# Designing a minibinder against an Aspergillus CS domain-containing protein

The target is a CS domain-containing protein from Aspergillus.

Target sequence: MSTLPRILWSQTAHNQDHNQNCITMVLQGDKILPSDITLTPTSFSLNGEKCACSFELYDEINHMQPSYEFDGGWLVVKVPKKSLSGLYWPTLTREQLPFIVTDFNRTVEVDDQDIISLEWFNSDSHHQL

Starting binder sequence: SELEEKKNKYILLQLILIRKYYKKGNEEKIKEIIEVSVKYIQKNFGSDYSDEELEERFYKVVRRLQ

The predicted pose of the binder on its target:
């Protein structure tokens, strides 16, 4: 019987720098090993002893260039995006999946101006109750 | 609400990226980010606002940047 992992994902984005255009996935699940992971240019698949899932990615990756390491007992998968456009992906997957959580706070330094900009975005001169 | 918090975190990420490209003077990338972001918000969080109003809110921020 396979369960779903929890996946915390993050990214970097940089125009023209491969090393700073990466997707990082922290796979929080029991007994996940690098050999359980299959990547294609557009998909991720995990087929482990205890955990399994698969999904289509938002955009293409350089699937032959993953790196794997363990951090805090979880397998961390890092893989370059194929595009060097410098755009953030809006989501990891083509469809929203409840076991995938975006880690906005771990991958991006937030400046005071960015918090102010969010306040400007949310401000509304004409409120209805 | 948890959904509203996720929406705001997503918007924050997009505004960070917009400011980065604003500093570089890359208006085409800013437009691209806004277009993608509006579609994502409507599909994944829903909104009481039209696409045009969401777009206007992003550009309101852009106009206020130094």
């Amino acid at each position: 019987m396979s369960t779903l992992p929890r996946i915390l994902w993050s990214q970097t984005a940089h125009n023209q720098d491969h090393n700073q255009n990466c997707i990082t996935m922290v796979l929080q699940g029991d007994k996940i090993l690098p050999s359980d992971i299959t990547l294609t240019p557009t998909s991720f698949s995990l087929n482990g002893e205890k955990c399994a899932c698969s999904f289509e990615l938002y955009d293409e990756i350089n699937h032959m260039q993953p790196s794997y390491e363990f951090d805090g007992g979880w397998l961390v998968v890092k893989v370059p995006k194929k595009s060097l456009s410098g755009l953030y992906w809006p989501t990891l997957t083509r469809e929203q999946l409840p076991f995938i959580v975006t880690d906005f706070n771990r991958t991006v330094e937030v400046d005071d101006q960015d918090i102010i900009s969010l306040e400007w975005f949310n401000s509304d001169s004409h409120h209805q109750l | 609400s948890e959904l509203e918090e996720k929406k705001n975190k997503y918007i924050l990420l997009q505004l960070i990226l917009i400011r980065k490209y604003y500093k570089k003077g890359n208006e085409e990338k800013i437009k691209e980010i806004i277009e993608v972001s509006v579609k994502y918000i409507q599909k994944n969080f829903g909104s009481d606002y039209s696409d045009e109003e969401l777009e206007e809110r992003f550009y309101k921020v852009v106009r206020r940047l130094q």

However plausible they seem, the structures and binding effects described here are all computed rather than measured.

## 1. Mutant R19D

Problem: In the binder's first helix, R19 forms salt bridges with target D111 and D114 and rests against Q113. What happens when R19D reverses its charge?

Solution: The mutant is less likely to bind, by the model, so the starting sequence remains the working design. Its placement is too uncertain to assign contacts, but aspartate probably meets repulsion from the acidic residues that attract arginine.

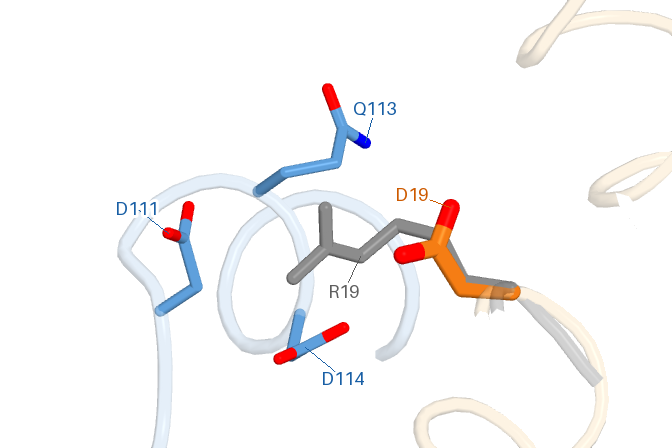
R19D is overlaid on the earlier design's pose, with the old side chain in gray, the new one in orange, and target D111, Q113 and D114 in blue. Throughout, dashed lines are the polar contacts of just the one model drawn; only those that persist from model to model count as bonds in the text.

## 2. Mutant K60M

Problem: Binder K60, in the third helix, hydrogen-bonds to the target backbone at W120 and S123. How does K60M, with a similarly long but uncharged side chain, compare?

Solution: Computed binding stays about level, and the working design keeps K60. Methionine only grazes target W120 and F121, which suggests that the lysine's hydrogen bonds bring little net benefit.

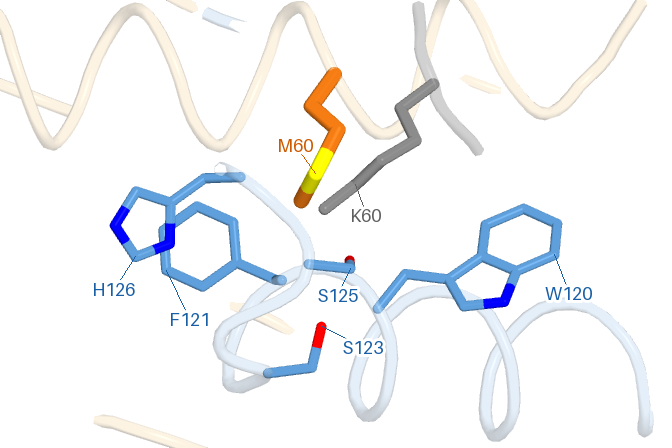
K60M is shown with target W120, F121 and S123.

## 3. Mutant L17I

Problem: L17 of the binder's first helix lies against L87 and Y88 in a target loop. Does it matter if L17I moves the side chain's branch closer to the backbone?

Solution: This mutant comes out far ahead in the prediction and becomes the working design. I17 keeps the contact with target Y88, while binder K24 now meets target L87. Isoleucine's shape may seat the helix better against the loop, although these contacts hardly explain so large an effect.

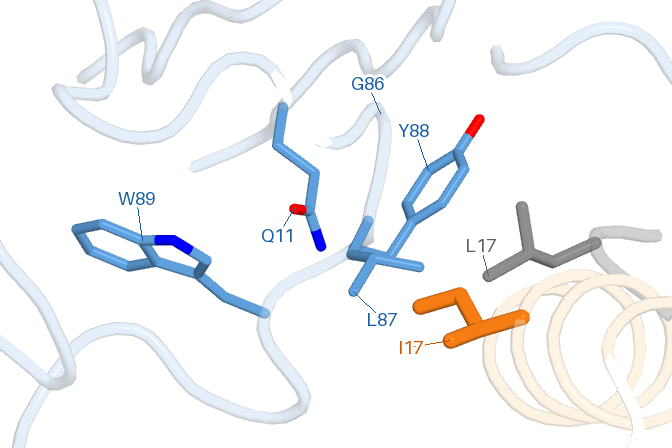
L17I appears beside target L87, Y88 and W89.

## 4. Mutant N44Q

Problem: On the binder's second helix, N44 makes only glancing contact with target P98. What follows when N44Q lengthens the side chain by one carbon?

Solution: Computed binding goes up, and N44Q joins the working design. Q44 hydrogen-bonds to the backbone of target P98, and binder K43 settles against the same proline. The added length probably brings the amide within reach of a partner that asparagine falls short of.

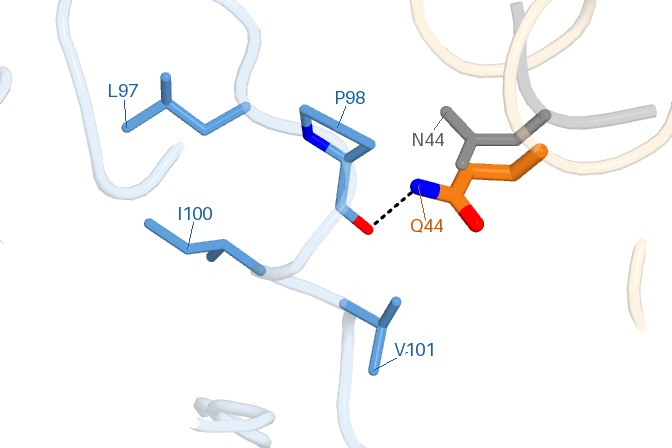
N44Q is drawn with target L97, P98 and I100.

## 5. Mutant I16F

Problem: Binder I16, in the first helix, touches target V108 and D114. How does this site respond to the aromatic ring of I16F?

Solution: By the model, the mutant is more likely to bind, and I16F is carried forward. F16 retains the old contacts and also reaches target Y88 and V110. The larger ring appears to cover more nonpolar surface, linking the patch around target V108 to the tyrosine that binder I17 touches.

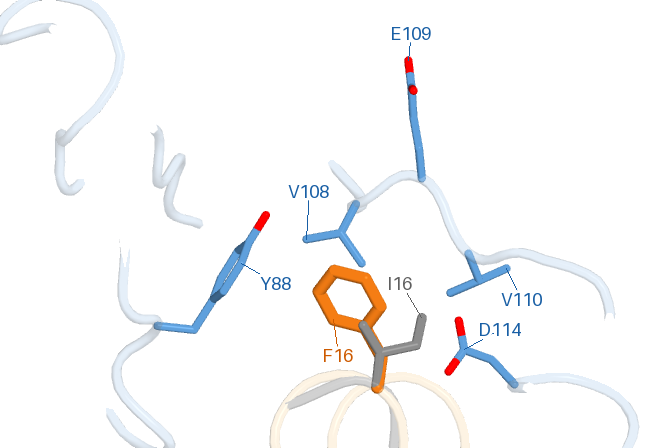
I16F is shown among target Y88, V108, V110 and D114.

## 6. Mutant Y40H

Problem: Y40 in the binder's second helix leans on target Q96 and hydrogen-bonds to the backbone of T102. What does the smaller polar ring of Y40H do?

Solution: The prediction is about even, so Y40 stays. Histidine gives up the bond to target T102 and forms one with Q96, a trade that may roughly cancel out.

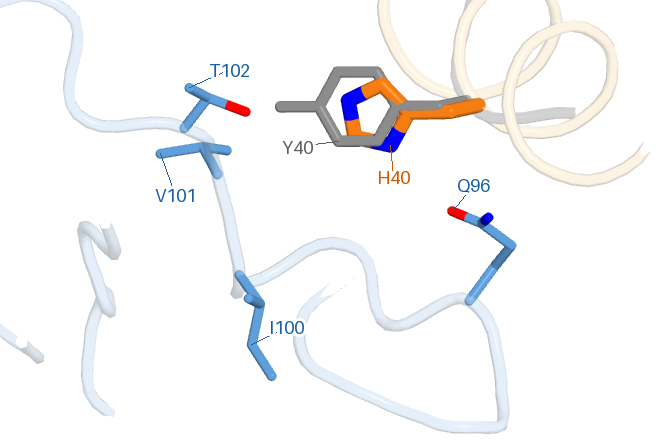
Y40H appears with target Q96 and T102.

## 7. Mutant R19N

Problem: Binder R19 still pairs with target D111 and D114 and touches Q113. What is the effect of R19N, which puts a neutral amide at this first-helix position?

Solution: The mutant comes out behind in the prediction, and R19 is retained. Asparagine merely brushes target D114, and the salt bridges are gone, though binder L65 gains contact with target Q113. Since neutral and acidic replacements both fall behind, the site seems to favor a long, positively charged side chain.

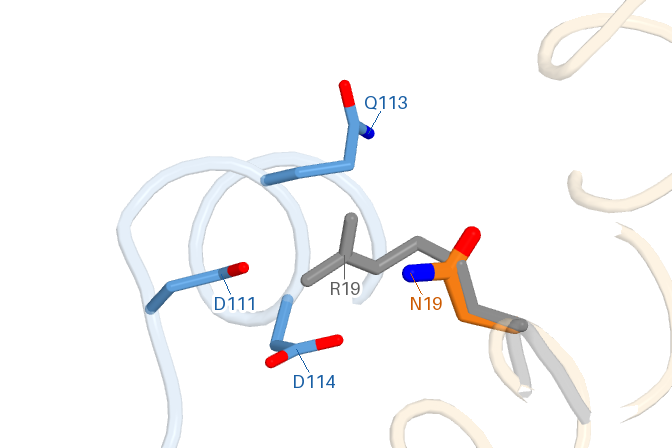
R19N is drawn beside target D111, Q113 and D114.

## 8. Mutant R64Q

Problem: Near the end of the binder's third helix, R64 lies along target W120 and Q128. How does the shorter, neutral side chain of R64Q fare?

Solution: Computed binding goes down, so the working design keeps R64. Glutamine touches target W120 but misses Q128. Elsewhere, binder K60 gains packing against target W120, and binder Y40 loses its packing against target Q96. Arginine's reach probably matters, and its positive charge may also suit the electron-rich tryptophan ring.

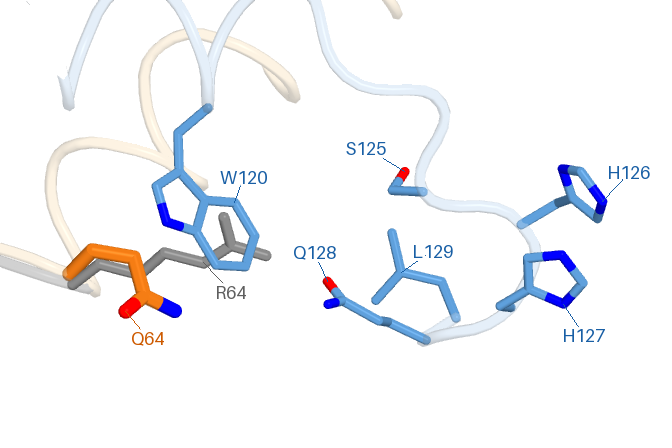
R64Q is shown with target W120 and Q128.

## 9. Mutant K39E

Problem: Binder K39, on the second helix, has only faint contact with target Q96. Does the charge reversal K39E make a difference?

Solution: The model finds binding about as likely as before, and the mutation is not adopted. Glutamate sits more closely against target Q96, but that partner is neutral, which may be why the sign of the charge counts for little.

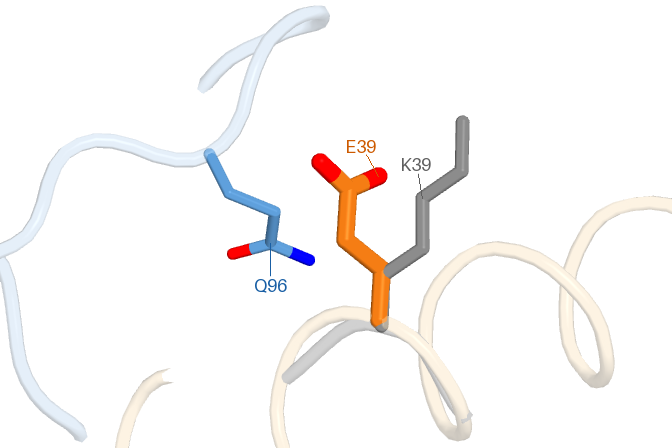
K39E appears next to target Q96.

## 10. Mutant I33L

Problem: I33 in the binder's second helix rests on target P90. What comes of I33L, which keeps the size and changes the branching?

Solution: Computed binding hardly moves, and I33 remains. Leucine also rests on target P90. Binder Q14 loses its hydrogen bond to that proline's backbone, while binder K24, E32 and L65 gain contacts with target S85, P90 and Q113, respectively. These rearrangements may offset one another.

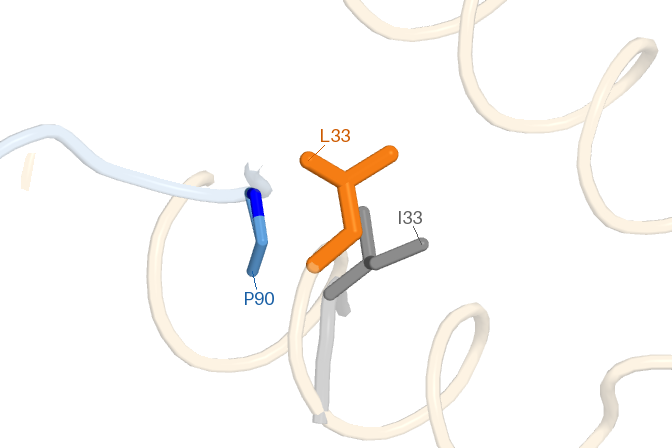
I33L is drawn with target P90.

## 11. Mutant I17A

Problem: Binder I17, in the first helix, sits against target Y88. What happens when I17A trims it to a methyl group?

Solution: The mutant is far less likely to bind, by the model, and I17 stays. Alanine still touches target Y88, but the binder shifts. Among other changes, binder N8 loses its hydrogen bond to target N122, binder L12 leaves target V110, and binder Y10 moves from target F104 to P90. Isoleucine's bulk and shape seem to position the whole helix.

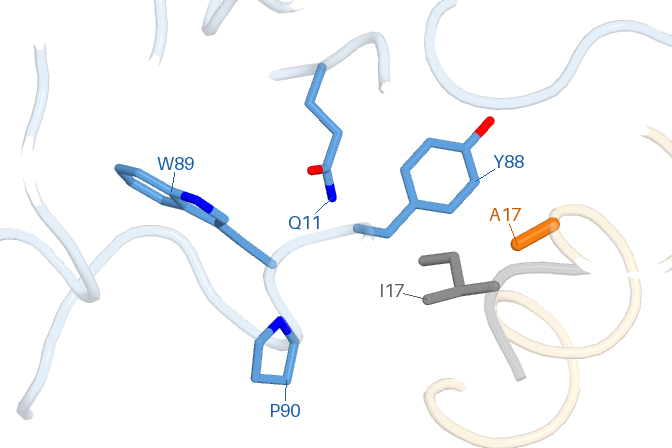
I17A is shown beside target Y88, W89 and P90.

## 12. Mutant I33V

Problem: Binder I33 contacts target P90 from the second helix. How does the design respond when I33V removes one carbon?

Solution: The two designs come out roughly level in the prediction, so the working design is unchanged. Valine preserves the contact with target P90, and binder L65 picks up target Q113. With isoleucine, leucine and valine faring alike, this site appears indifferent to the exact shape of a branched nonpolar residue.

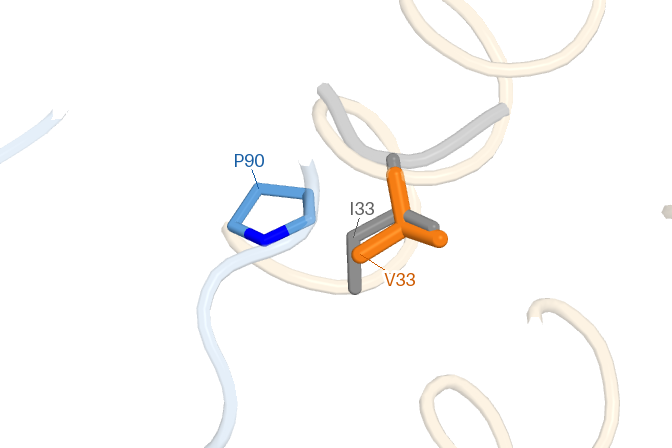
I33V appears alongside target P90.

## 13. Mutant K60V

Problem: From the third helix, binder K60 donates hydrogen bonds to the backbone of target W120 and S123. What does the short, branched side chain of K60V bring?

Solution: Computed binding drops, and K60 is kept. Valine meets target H126 and binder L65 meets target Q113, but the lysine's bonds vanish, as does the one from binder R57 to the backbone of target N122. Methionine is tolerated in the starting design without the lysine's bonds, so the likelier cause is valine's shape or its weaker preference for helices.

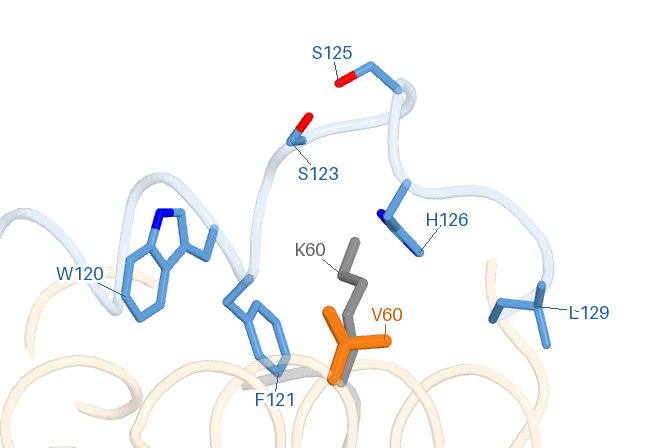
K60V is drawn with target W120, S123 and H126.

## 14. Mutant F58L

Problem: F58 of the binder's third helix presses against target F121. What changes when F58L replaces the ring with a smaller aliphatic group?

Solution: In the prediction the mutant falls behind, leaving F58 in place. Leucine still contacts target F121, but binder N8 loses its hydrogen bond to target N122. The broad ring may support this target helix in a way that leucine cannot.

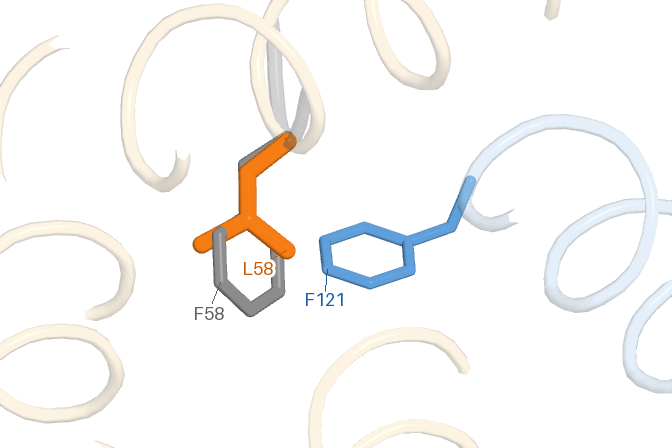
F58L is shown with target F121.

## 15. Mutant L12K

Problem: Binder L12, in the first helix, sits among target V110, D114 and L118. How does L12K, which brings a positive charge near that aspartate, turn out?

Solution: Binding becomes less likely, by the model, so L12 stays. Lysine keeps only the contact with target L118 and forms no salt bridge. Binder L13 and L15 lose contact with target V108 and L118, respectively, and binder N8 trades its bond to target N122 for contact with L118. Despite the nearby acid, the site appears to need a nonpolar side chain.

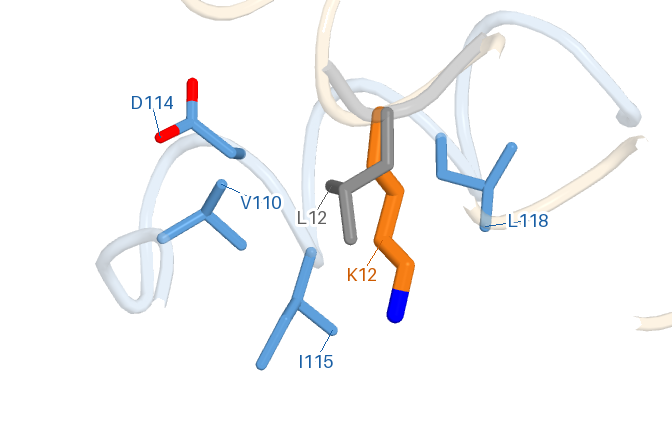
L12K appears among target V110, D114 and L118.

## 16. Mutant K43E

Problem: K43 in the binder's second helix lies against target P98. What is the result of making it acidic with K43E?

Solution: There is little change in computed binding, and K43 remains. Glutamate touches target Q96 as well as P98. The backbones of binder K39 and Y40 gain hydrogen bonds to target Q96, while Y40 stops packing against it. Either side chain can offer its carbon stem to the proline, so charge is probably secondary.

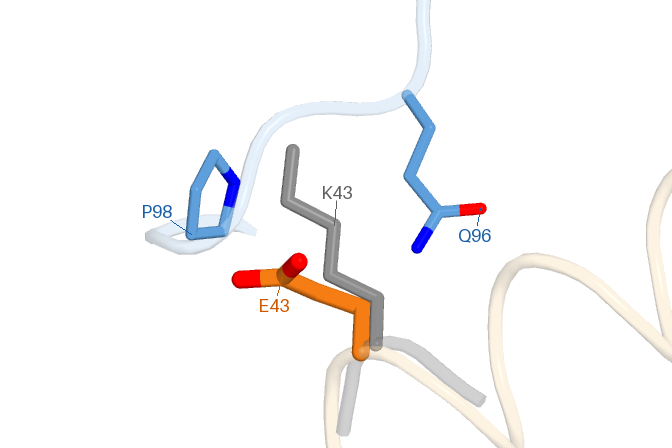
K43E is drawn beside target Q96 and P98.

## 17. Mutant R57V

Problem: Binder R57, in the third helix, hydrogen-bonds to the backbone of target F121, N122 and S123, rests on F121 and forms a salt bridge with D124. How does the small nonpolar side chain of R57V compare?

Solution: This mutant comes out behind in the prediction, and R57 is retained. Valine touches target F121, D124 and S125 but cannot make arginine's polar bonds. Binder K60 also loses its bonds to the target backbone, although binder L65 gains target Q113. Arginine probably holds this stretch of the target in place.

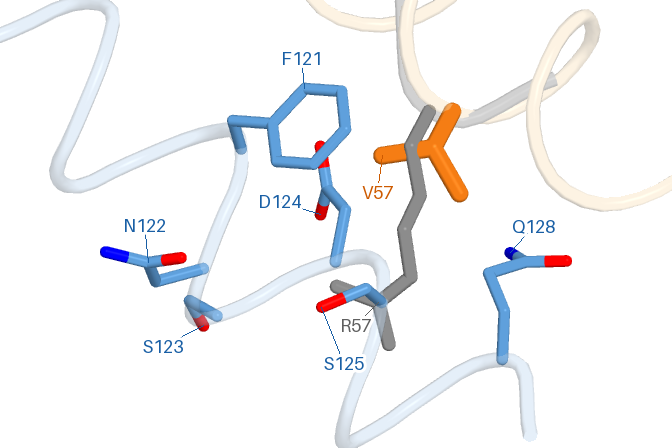
R57V is shown with target F121, N122, S123 and D124.

## 18. Mutant R64N

Problem: Binder R64 spans target W120 and Q128 from the third helix. What happens with the compact amide of R64N?

Solution: Computed binding goes down, and the working design keeps R64. Like glutamine, asparagine contacts target W120 without reaching Q128. No other contacts change this time, which strengthens the inference that arginine's own length or charge is what matters.

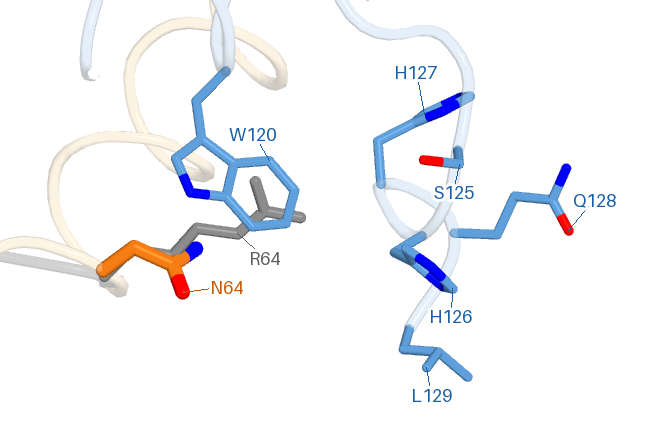
R64N appears with target W120 and Q128.

## 19. Mutant V61F

Problem: V61 in the binder's third helix nestles among target S117, W120 and F121. What does V61F do by adding a ring beside these aromatic residues?

Solution: The mutant comes out far behind in the prediction, so V61 stays. Phenylalanine loses the valine's partners and touches target I116 instead. Binder K60 gains packing against target W120, but binder L12 parts from target V110 and D114, and binder L13 from target V108. The ring is probably too large for the site and disturbs the fit of the first helix as well.

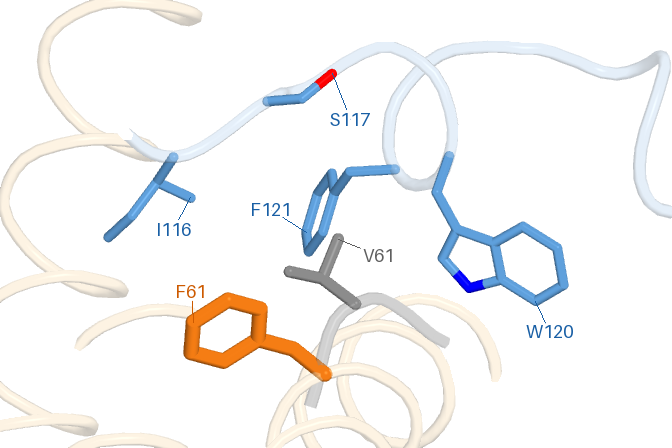
V61F is drawn among target I116, S117, W120 and F121.

## The final design and what the target wants

The best design overall carries L17I, N44Q and I16F. It is far more likely to bind than the starting design, by the model, and its interface is predicted with confidence.

Final binder sequence: SELEEKKNKYILLQLFIIRKYYKKGNEEKIKEIIEVSVKYIQKQFGSDYSDEELEERFYKVVRRLQ

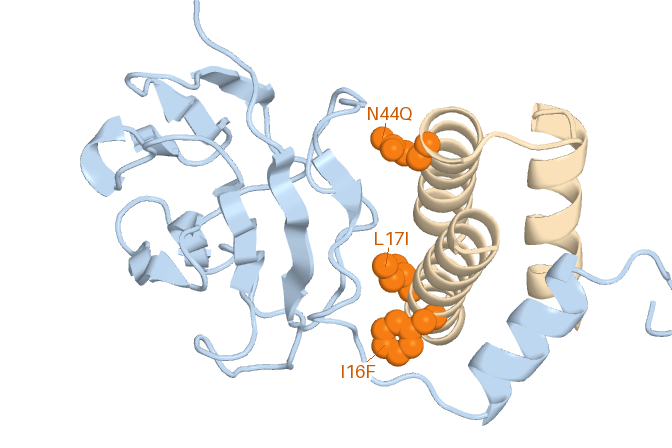
The final complex is shown with the target in pale blue, the binder in pale orange, and the side chains that differ from the start as orange spheres.

On the binder's first helix, the predictions favor a well-fitted nonpolar face: leucine at 12 against target V110 and L118, an aromatic ring at 16 spanning target Y88, V108 and V110, and isoleucine at 17 against target Y88. On the third helix, they favor phenylalanine at 58 beside target F121 and a compact valine at 61 among target S117, W120 and F121.

Around this core, they favor polar side chains with enough reach. Binder R19 pairs with target D111 and D114, binder R57 engages target D124 and the adjoining backbone, binder R64 extends across target W120 and Q128, and binder Q44 bonds to the backbone of target P98. Binder positions 33, 39, 40 and 43 tolerate the mutations tried, and position 60 accepts a long side chain, either lysine or methionine.

In the binder, the predictions argue most strongly against shrinking position 17 to alanine or placing a large ring at 61. They also disfavor lysine at 12, leucine at 58, valine at 60, and shorter side chains without a positive charge in place of the arginines at 19, 57 and 64.